Edits to a minibinder against EspC

The target is the excreted virulence factor EspC (type VII ESX diderm) from Amycolatopsis.

Target sequence: MISKHGLDVLLNDYRTAANLMDKAAATLEYASVSISSAGPEFTRISSKLINDVNDVCAAIGSAYNKLNEVTPDED

Starting binder sequence: MDEKEELIEEIEELIETLEEEIEKLDGEDAEEFERMVRVLKELFKAIVSVGDKSPELTDKFERVFGTLGELLRNFLEEVKEEEEKD

In silico complex, binder last:
């Protein structure tokens, strides 16, 4: 069982993490032109990195939604 | 054990090595690689801050760190080739 305060802290932590990963993904997409201009291998790797980062973003969102369904205990 | 911490340390070492090699370059080449390193540092900080939040994310973070390491190793090879042009 989890307290209301403990649940609020976890939800805040996941929201903060989601914001940071969204920023990381946006920064990487913005910079991918420069990274890809170094050659086709850099194009391939940066595209893979973007996909991997987006997969993390989706997983954070899923975990946040799951936590939002939890009913905390009042102490 | 702490496979995530080992990956983080490996990435930090690669970034430090890349920065040292970039300092040997002059002009436009150094600026382009420095910009790339700044982007990767921002990405790395964001990823590290998330890593303690969920065990379900561990495999996904390991993939991100693996891909980032591959990118950094390729940057390091490119910088070393530019250094040899002298």
């Amino acid at each position: 069982m989890i307290s209301k305060h403990g649940l609020d802290v976890l939800l805040n932590d996941y929201r903060t993490a989601a914001n940071l990963m969204d920023k990381a993904a946006a920064t990487l997409e913005y910079a991918s032109v420069s990274i890809s201009s170094a050659g086709p291998e850099f194009t391939r790797i940066s595209s893979k990195l973007i996909n991997d980062v987006n997969d993390v973003c989706a997983a954070i969102g899923s975990a946040y939604n799951k936590l939002n369904e939890v009913t905390p205990d009042e102490d | 054990m702490d496979e995530k911490e080992e990956l983080i340390e490996e990435i930090e070492e690669l970034i430090e090595t890349l920065e040292e090699e970039i300092e040997k370059l002059d002009g436009e080449d150094a600026e382009e690689f420095e910009r790339m390193v700044r982007v990767l540092k921002e990405l790395f900080k964001a990823i590290v801050s998330v890593g303690d939040k969920s065990p379900e994310l561990t495999d996904k973070f390991e993939r991100v760190f693996g891909t980032l390491g591959e990118l950094l190793r390729n940057f390091l090879e490119e910088v070393k080739e530019e250094e040899e042009k002298d």

All structures and outcomes here are computed, so every change in binding is a prediction rather than a measurement.

The first variant combines A46D, E56R and F61H and is predicted to bind about as tightly as the starting design. In the binder's second helix, A46 rests on target L20, whereas D46 forms a salt bridge with target K23. In the third helix, R56 only grazes target L10 and Y14, and H61 loses most of the packing of F61 against target V56. Gains and losses may cancel, and the starting design remains the running best.

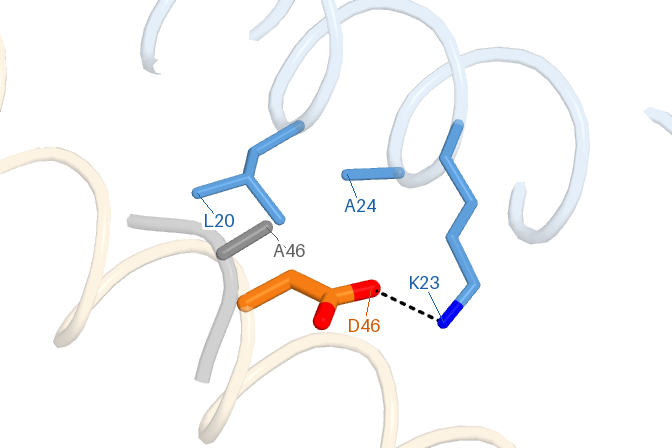
A46D beside target L20, K23 and A24, with the old side chain in gray, the new one in orange and target residues in blue. Here and below, any dashes link polar atoms that lie close in one sampled model; the text follows the consensus of the predictions, so the two can differ.

L71F, in the third helix, leaves predicted binding essentially unchanged. The leucine packs against target I35, F42 and I45. The phenylalanine keeps F42 and I45 but exchanges I35 for target S46 and L49. This largely hydrophobic patch seems to accommodate the ring without rewarding it, and the edit is not kept.

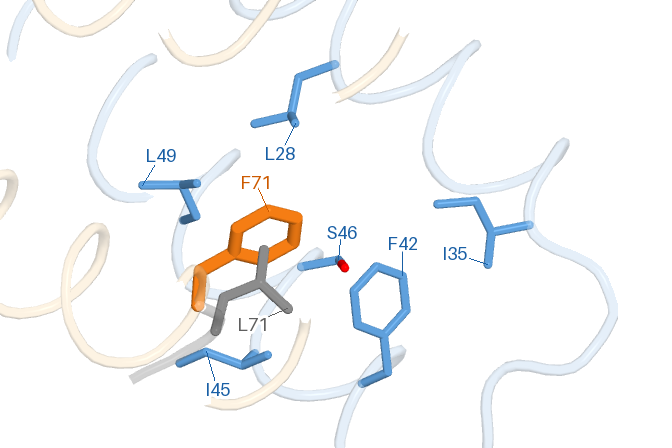
L71F with target L28, I35, F42, I45, S46 and L49.

With S49L, the binder is predicted to bind more tightly. S49, in the second helix, scarcely reaches target L20, while the leucine lies against target D13, T16 and A17. A longer, nonpolar side chain probably covers helix surface that serine leaves exposed. Binder E42 also gains contacts with target K23 and A24, although binder L43 leaves A24. This variant becomes the running best.

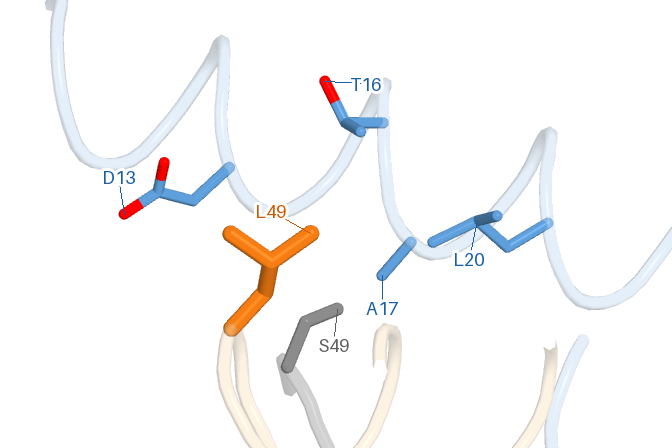
S49L with target D13, T16, A17 and L20, the old binder overlaid on the new pose.

L71F, now added to the S49L design, is predicted to bind more weakly. Both leucine and phenylalanine contact target I35, F42 and I45, so the contacts do not explain the decline. The effect of this edit appears to depend on the rest of the binder, and it is set aside.

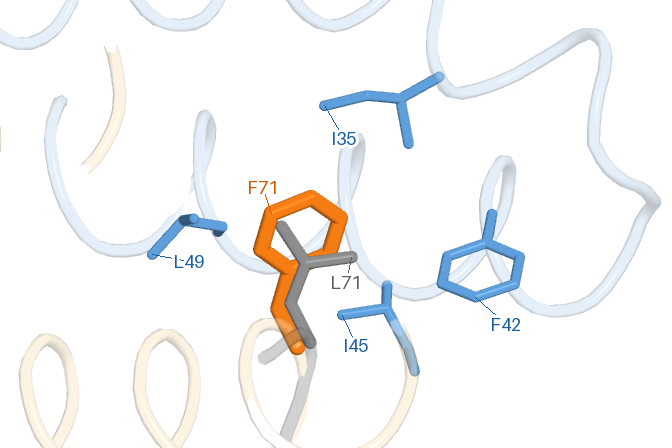
L71F with target I35, F42, I45 and L49.

Weaker binding is predicted for V64L. This third-helix valine sits against target D52 and V53, and leucine extends to target L49 as well. However, binder T67 loses a hydrogen bond to target K48. The larger side chain may displace its neighbors, and valine stays.

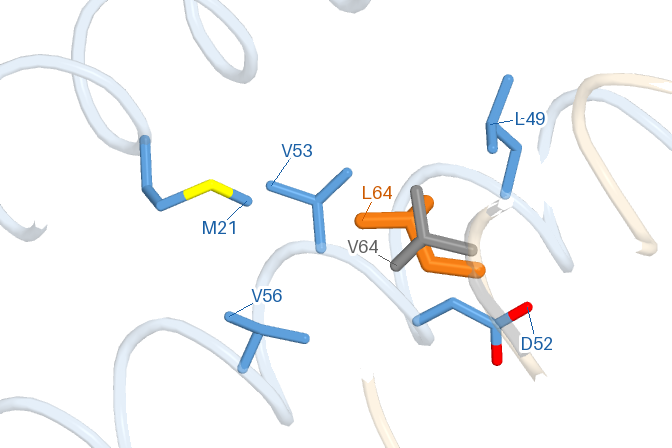
V64L with target M21, L49, D52, V53 and V56.

The variant carrying K60Q, V64I and F75L, all in the third helix, is predicted to bind more weakly than the running best. K60 lies along target D55, V56 and A59, but Q60 retains only V56 and has no charge to complement D55. I64 adds target V56 to the valine's contacts, while L75 holds target F42 and loses I35. The hydrogen bond from binder T67 to target K48 again disappears. No single edit can be blamed, and none is kept.

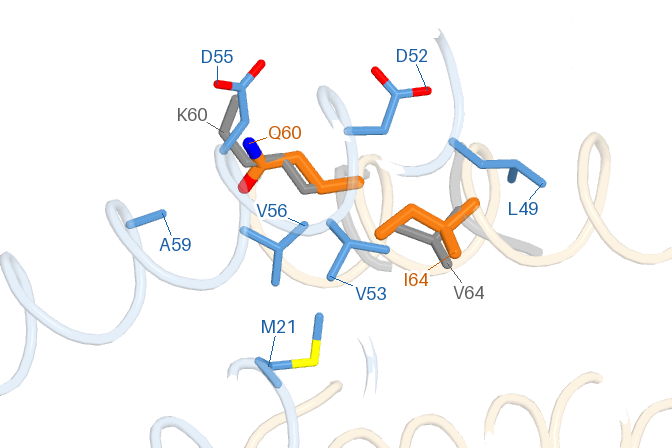
V64I and K60Q with target M21, L49, D52, V53, D55, V56 and A59.

K53R makes little difference to predicted binding. In the loop between the second and third helices, the lysine rests on target L10 and Y14. Arginine keeps Y14 and trades L10 for a salt bridge with target D13. Either long, basic side chain seems suitable, and the running best stands.

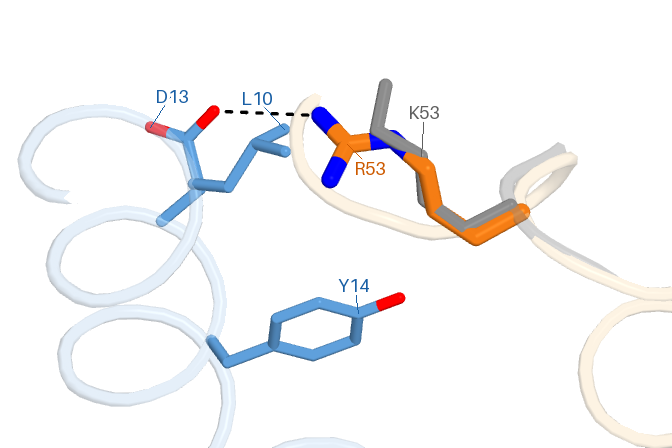
K53R with target L10, D13 and Y14.

Together, the second-helix edits R38K, L40F and E42D are predicted to weaken binding. K38 loses the arginine's slight contact with target T27, and position 40 has no stable target contact as either residue. E42 lies against target L20, K23 and A24 and hydrogen-bonds to the A24 backbone. The shorter D42 keeps L20 and forms a salt bridge with K23, but no longer reaches A24. The cause of the decline is not isolated, and all three edits are dropped.

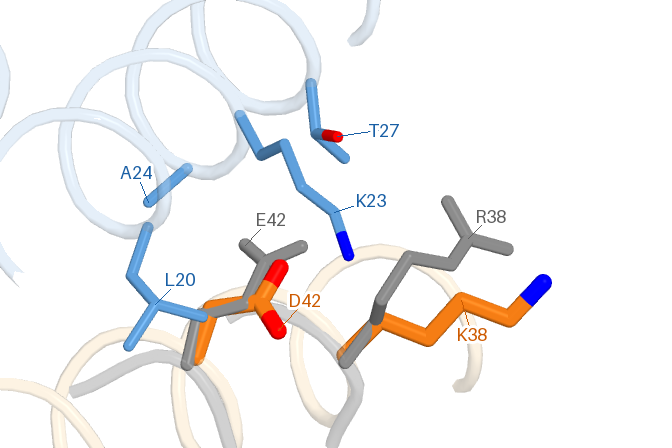
E42D and R38K with target L20, K23, A24 and T27.

A variant with E28K, K45A and K60Q is predicted to bind more weakly. In the second helix, position 28 makes no lasting target contact before or after, and A45 still meets target L20, as the lysine does. Q60 only skims target D55, V56 and A59, where K60 packs. K60Q has now appeared in two weaker variants, which suggests a preference for lysine, though other edits accompany it both times. The running best is unchanged.

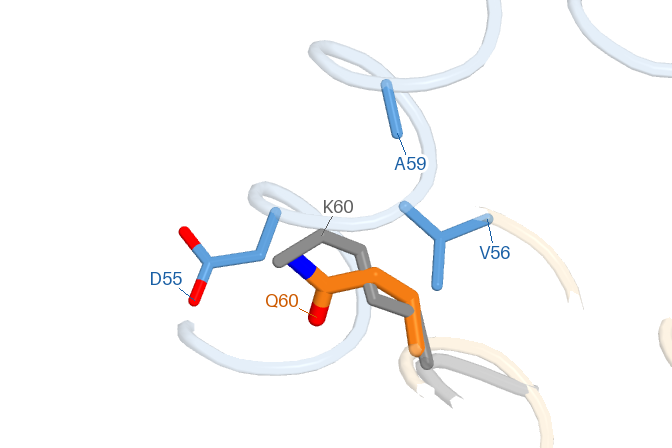
K60Q with target D55, V56 and A59.

Tighter binding is predicted for the combination of D29K, E32Y and L71F. Early in the second helix, D29 has no steady partner, whereas K29 lies against target I35. E32 hydrogen-bonds to target S34, and its replacement, Y32, packs against target A31, I35 and F42. F71 keeps target F42 and I45 but releases I35. Binder E28 also engages the target loop, contacting I35 and hydrogen-bonding to S36, including its backbone, while a few third-helix contacts are lost.

The tyrosine plausibly covers this hydrophobic patch better than glutamate can. Since L71F alone brought no gain in either earlier design, the benefit may come from the second-helix edits or from the three acting together. All three are carried forward in the new running best.

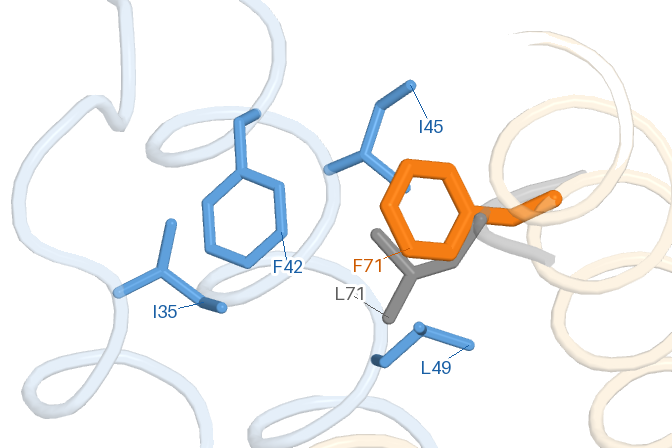
L71F with target I35, F42, I45 and L49.

The variant with E28L, R35G and V64L is predicted to bind far more weakly. L28 cannot form the glutamate's hydrogen bonds to target S36 and only brushes the loop. G35, in the second helix, gives up the arginine's packing on target A31 and is left just within reach of target T27. L64 contacts target V53 in addition to D52. Lost polar anchoring, lost packing and extra bulk could all contribute, and the edits are discarded.

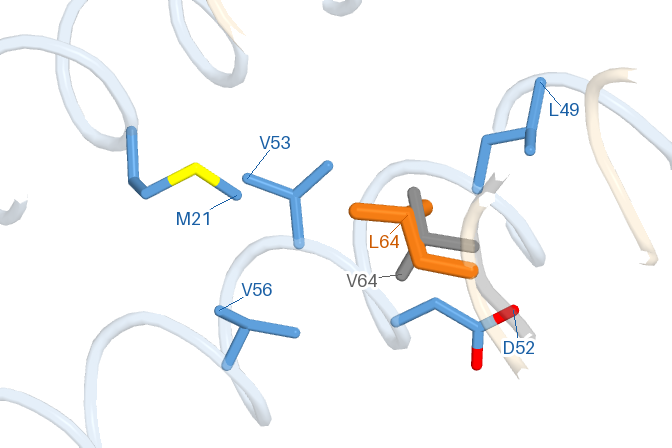
V64L with target M21, L49, D52, V53 and V56.

R63K is predicted to bind much as the running best does. In this design, neither residue at this third-helix position holds a stable contact with the target. The swap also preserves charge, which fits the lack of effect, and it is not adopted.

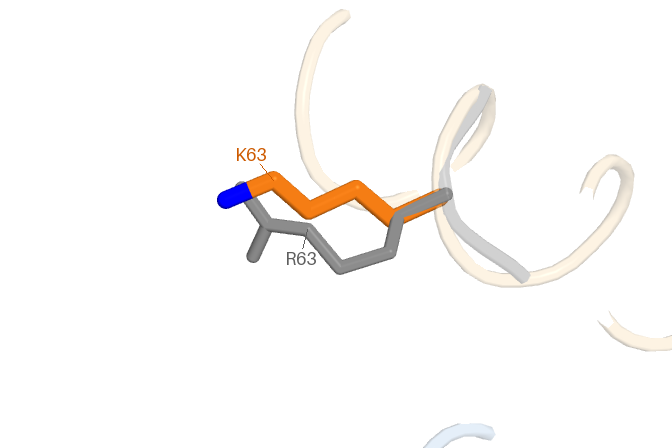
R63K, with no target residue near enough to be drawn.

Predicted binding also holds level with T67H. In the third helix, threonine packs against target L49, whereas histidine hydrogen-bonds to target D52, and binder F71 picks up L49. The exchange appears roughly even, and T67 remains.

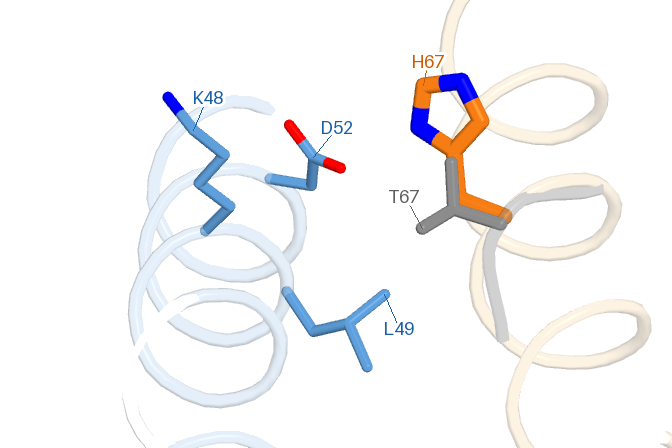
T67H with target K48, L49 and D52.

E42D on its own has no clear effect on predicted binding. As before, aspartate keeps target L20, gives up the packing and backbone hydrogen bond at target A24, and forms a salt bridge with target K23. That bridge may offset the shorter reach. The earlier decline with R38K and L40F could therefore stem from those edits, although the surrounding design differs. E42 is retained.

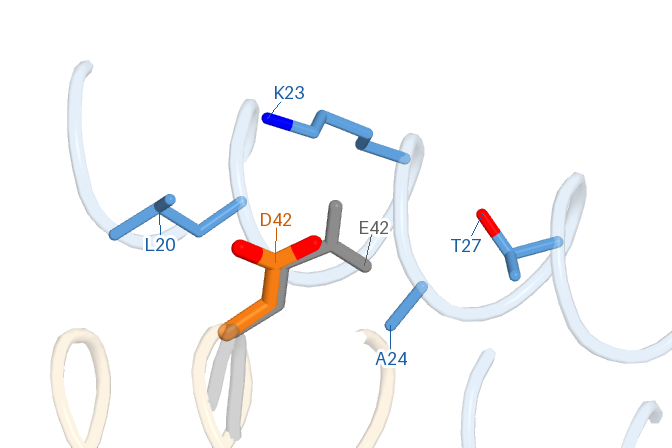
E42D with target L20, K23, A24 and T27.

The V48E variant is predicted to bind about as tightly as the running best. This second-helix position has no steady target contact with either residue, which probably explains why a new charge is tolerated. The edit is not carried forward.

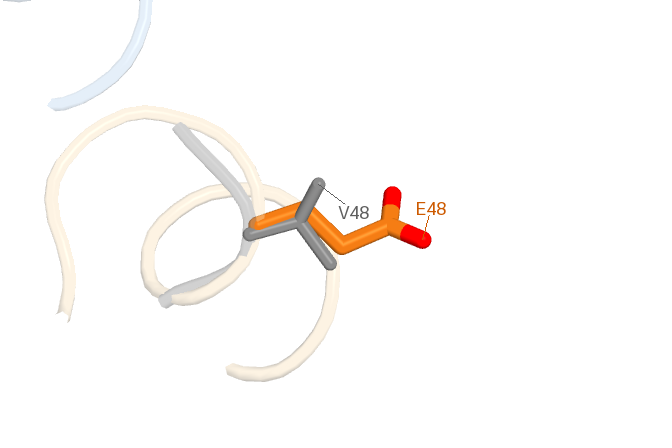
V48E, with no target residue within drawing range.

V64L, applied alone to the running best, is predicted to bind far more weakly. Valine contacts target D52, and leucine adds target V53 and V56. Binder K60 and T67 gain contacts too, but distant binder E28 loses its packing on target I35 and its hydrogen bonds to S36. One reading is that extra bulk at position 64 shifts the whole binder, at a cost that local contacts cannot repay. Every variant that enlarges this valine fares worse, and it stays.

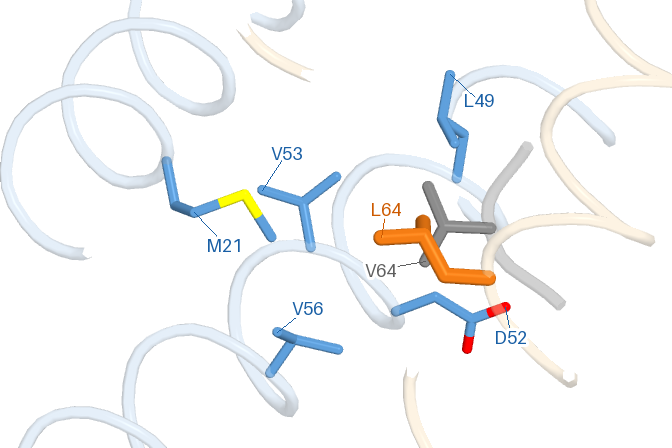
V64L with target M21, L49, D52, V53 and V56.

R35G alone is predicted to bind more weakly. The arginine packs against target A31, whereas glycine makes only marginal contact with target T27. Binder E28 shifts its hydrogen bonding from target S36 to S37, and binder F61 loses target M21. Glycine removes a packing side chain and generally destabilizes helices, either of which could account for the loss. R35 is kept.

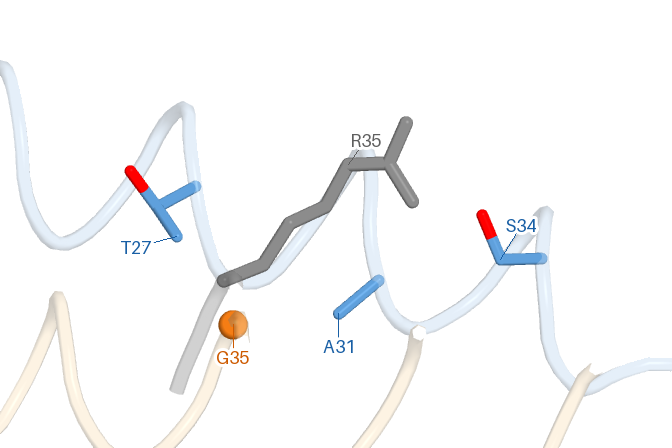
R35G with target T27, A31 and S34.

The best design overall carries D29K, E32Y, S49L and L71F. It is predicted to bind far more tightly than the starting design, and its interface is modelled with confidence.

Final binder sequence: MDEKEELIEEIEELIETLEEEIEKLDGEKAEYFERMVRVLKELFKAIVLVGDKSPELTDKFERVFGTLGEFLRNFLEEVKEEEEKD

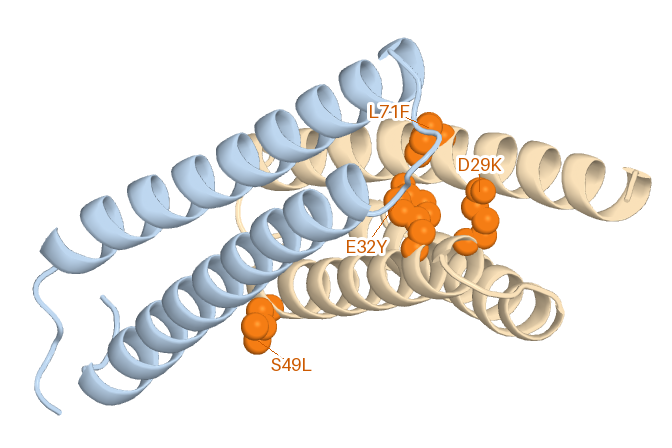
The final complex, with the target in pale blue, the binder in pale orange and side chains that differ from the start as orange spheres.

The predictions favor a binder that lays two helices along the target's largely hydrophobic face and covers both ends of it. At one end, leucine at binder position 49 covers target D13, T16 and A17, the clearest gain from a single edit, and lysine or arginine at binder position 53 meets target Y14. At the other, binder Y32, F71 and F75 surround target F42, while binder K29 and E28 engage target I35 and S36. The support for K29, Y32 and F71 applies only to the three as a group. In between, binder M36, V39, L43, A46, V50, L57, F61 and L68 supply nonpolar packing, mostly untested by edits.

The predictions also favor a compact valine at binder position 64, arginine over glycine at 35 and, less certainly, lysine at 60. Binder position 42 accepts either acidic residue beside target K23, and positions 48, 63 and 67 tolerate the substitutions tried. Extra bulk at 64, glycine at 35 and loss of the hydrogen bonds to target S36 all accompany weaker predicted binding and are best avoided, while new salt bridges alone bring no predicted gain.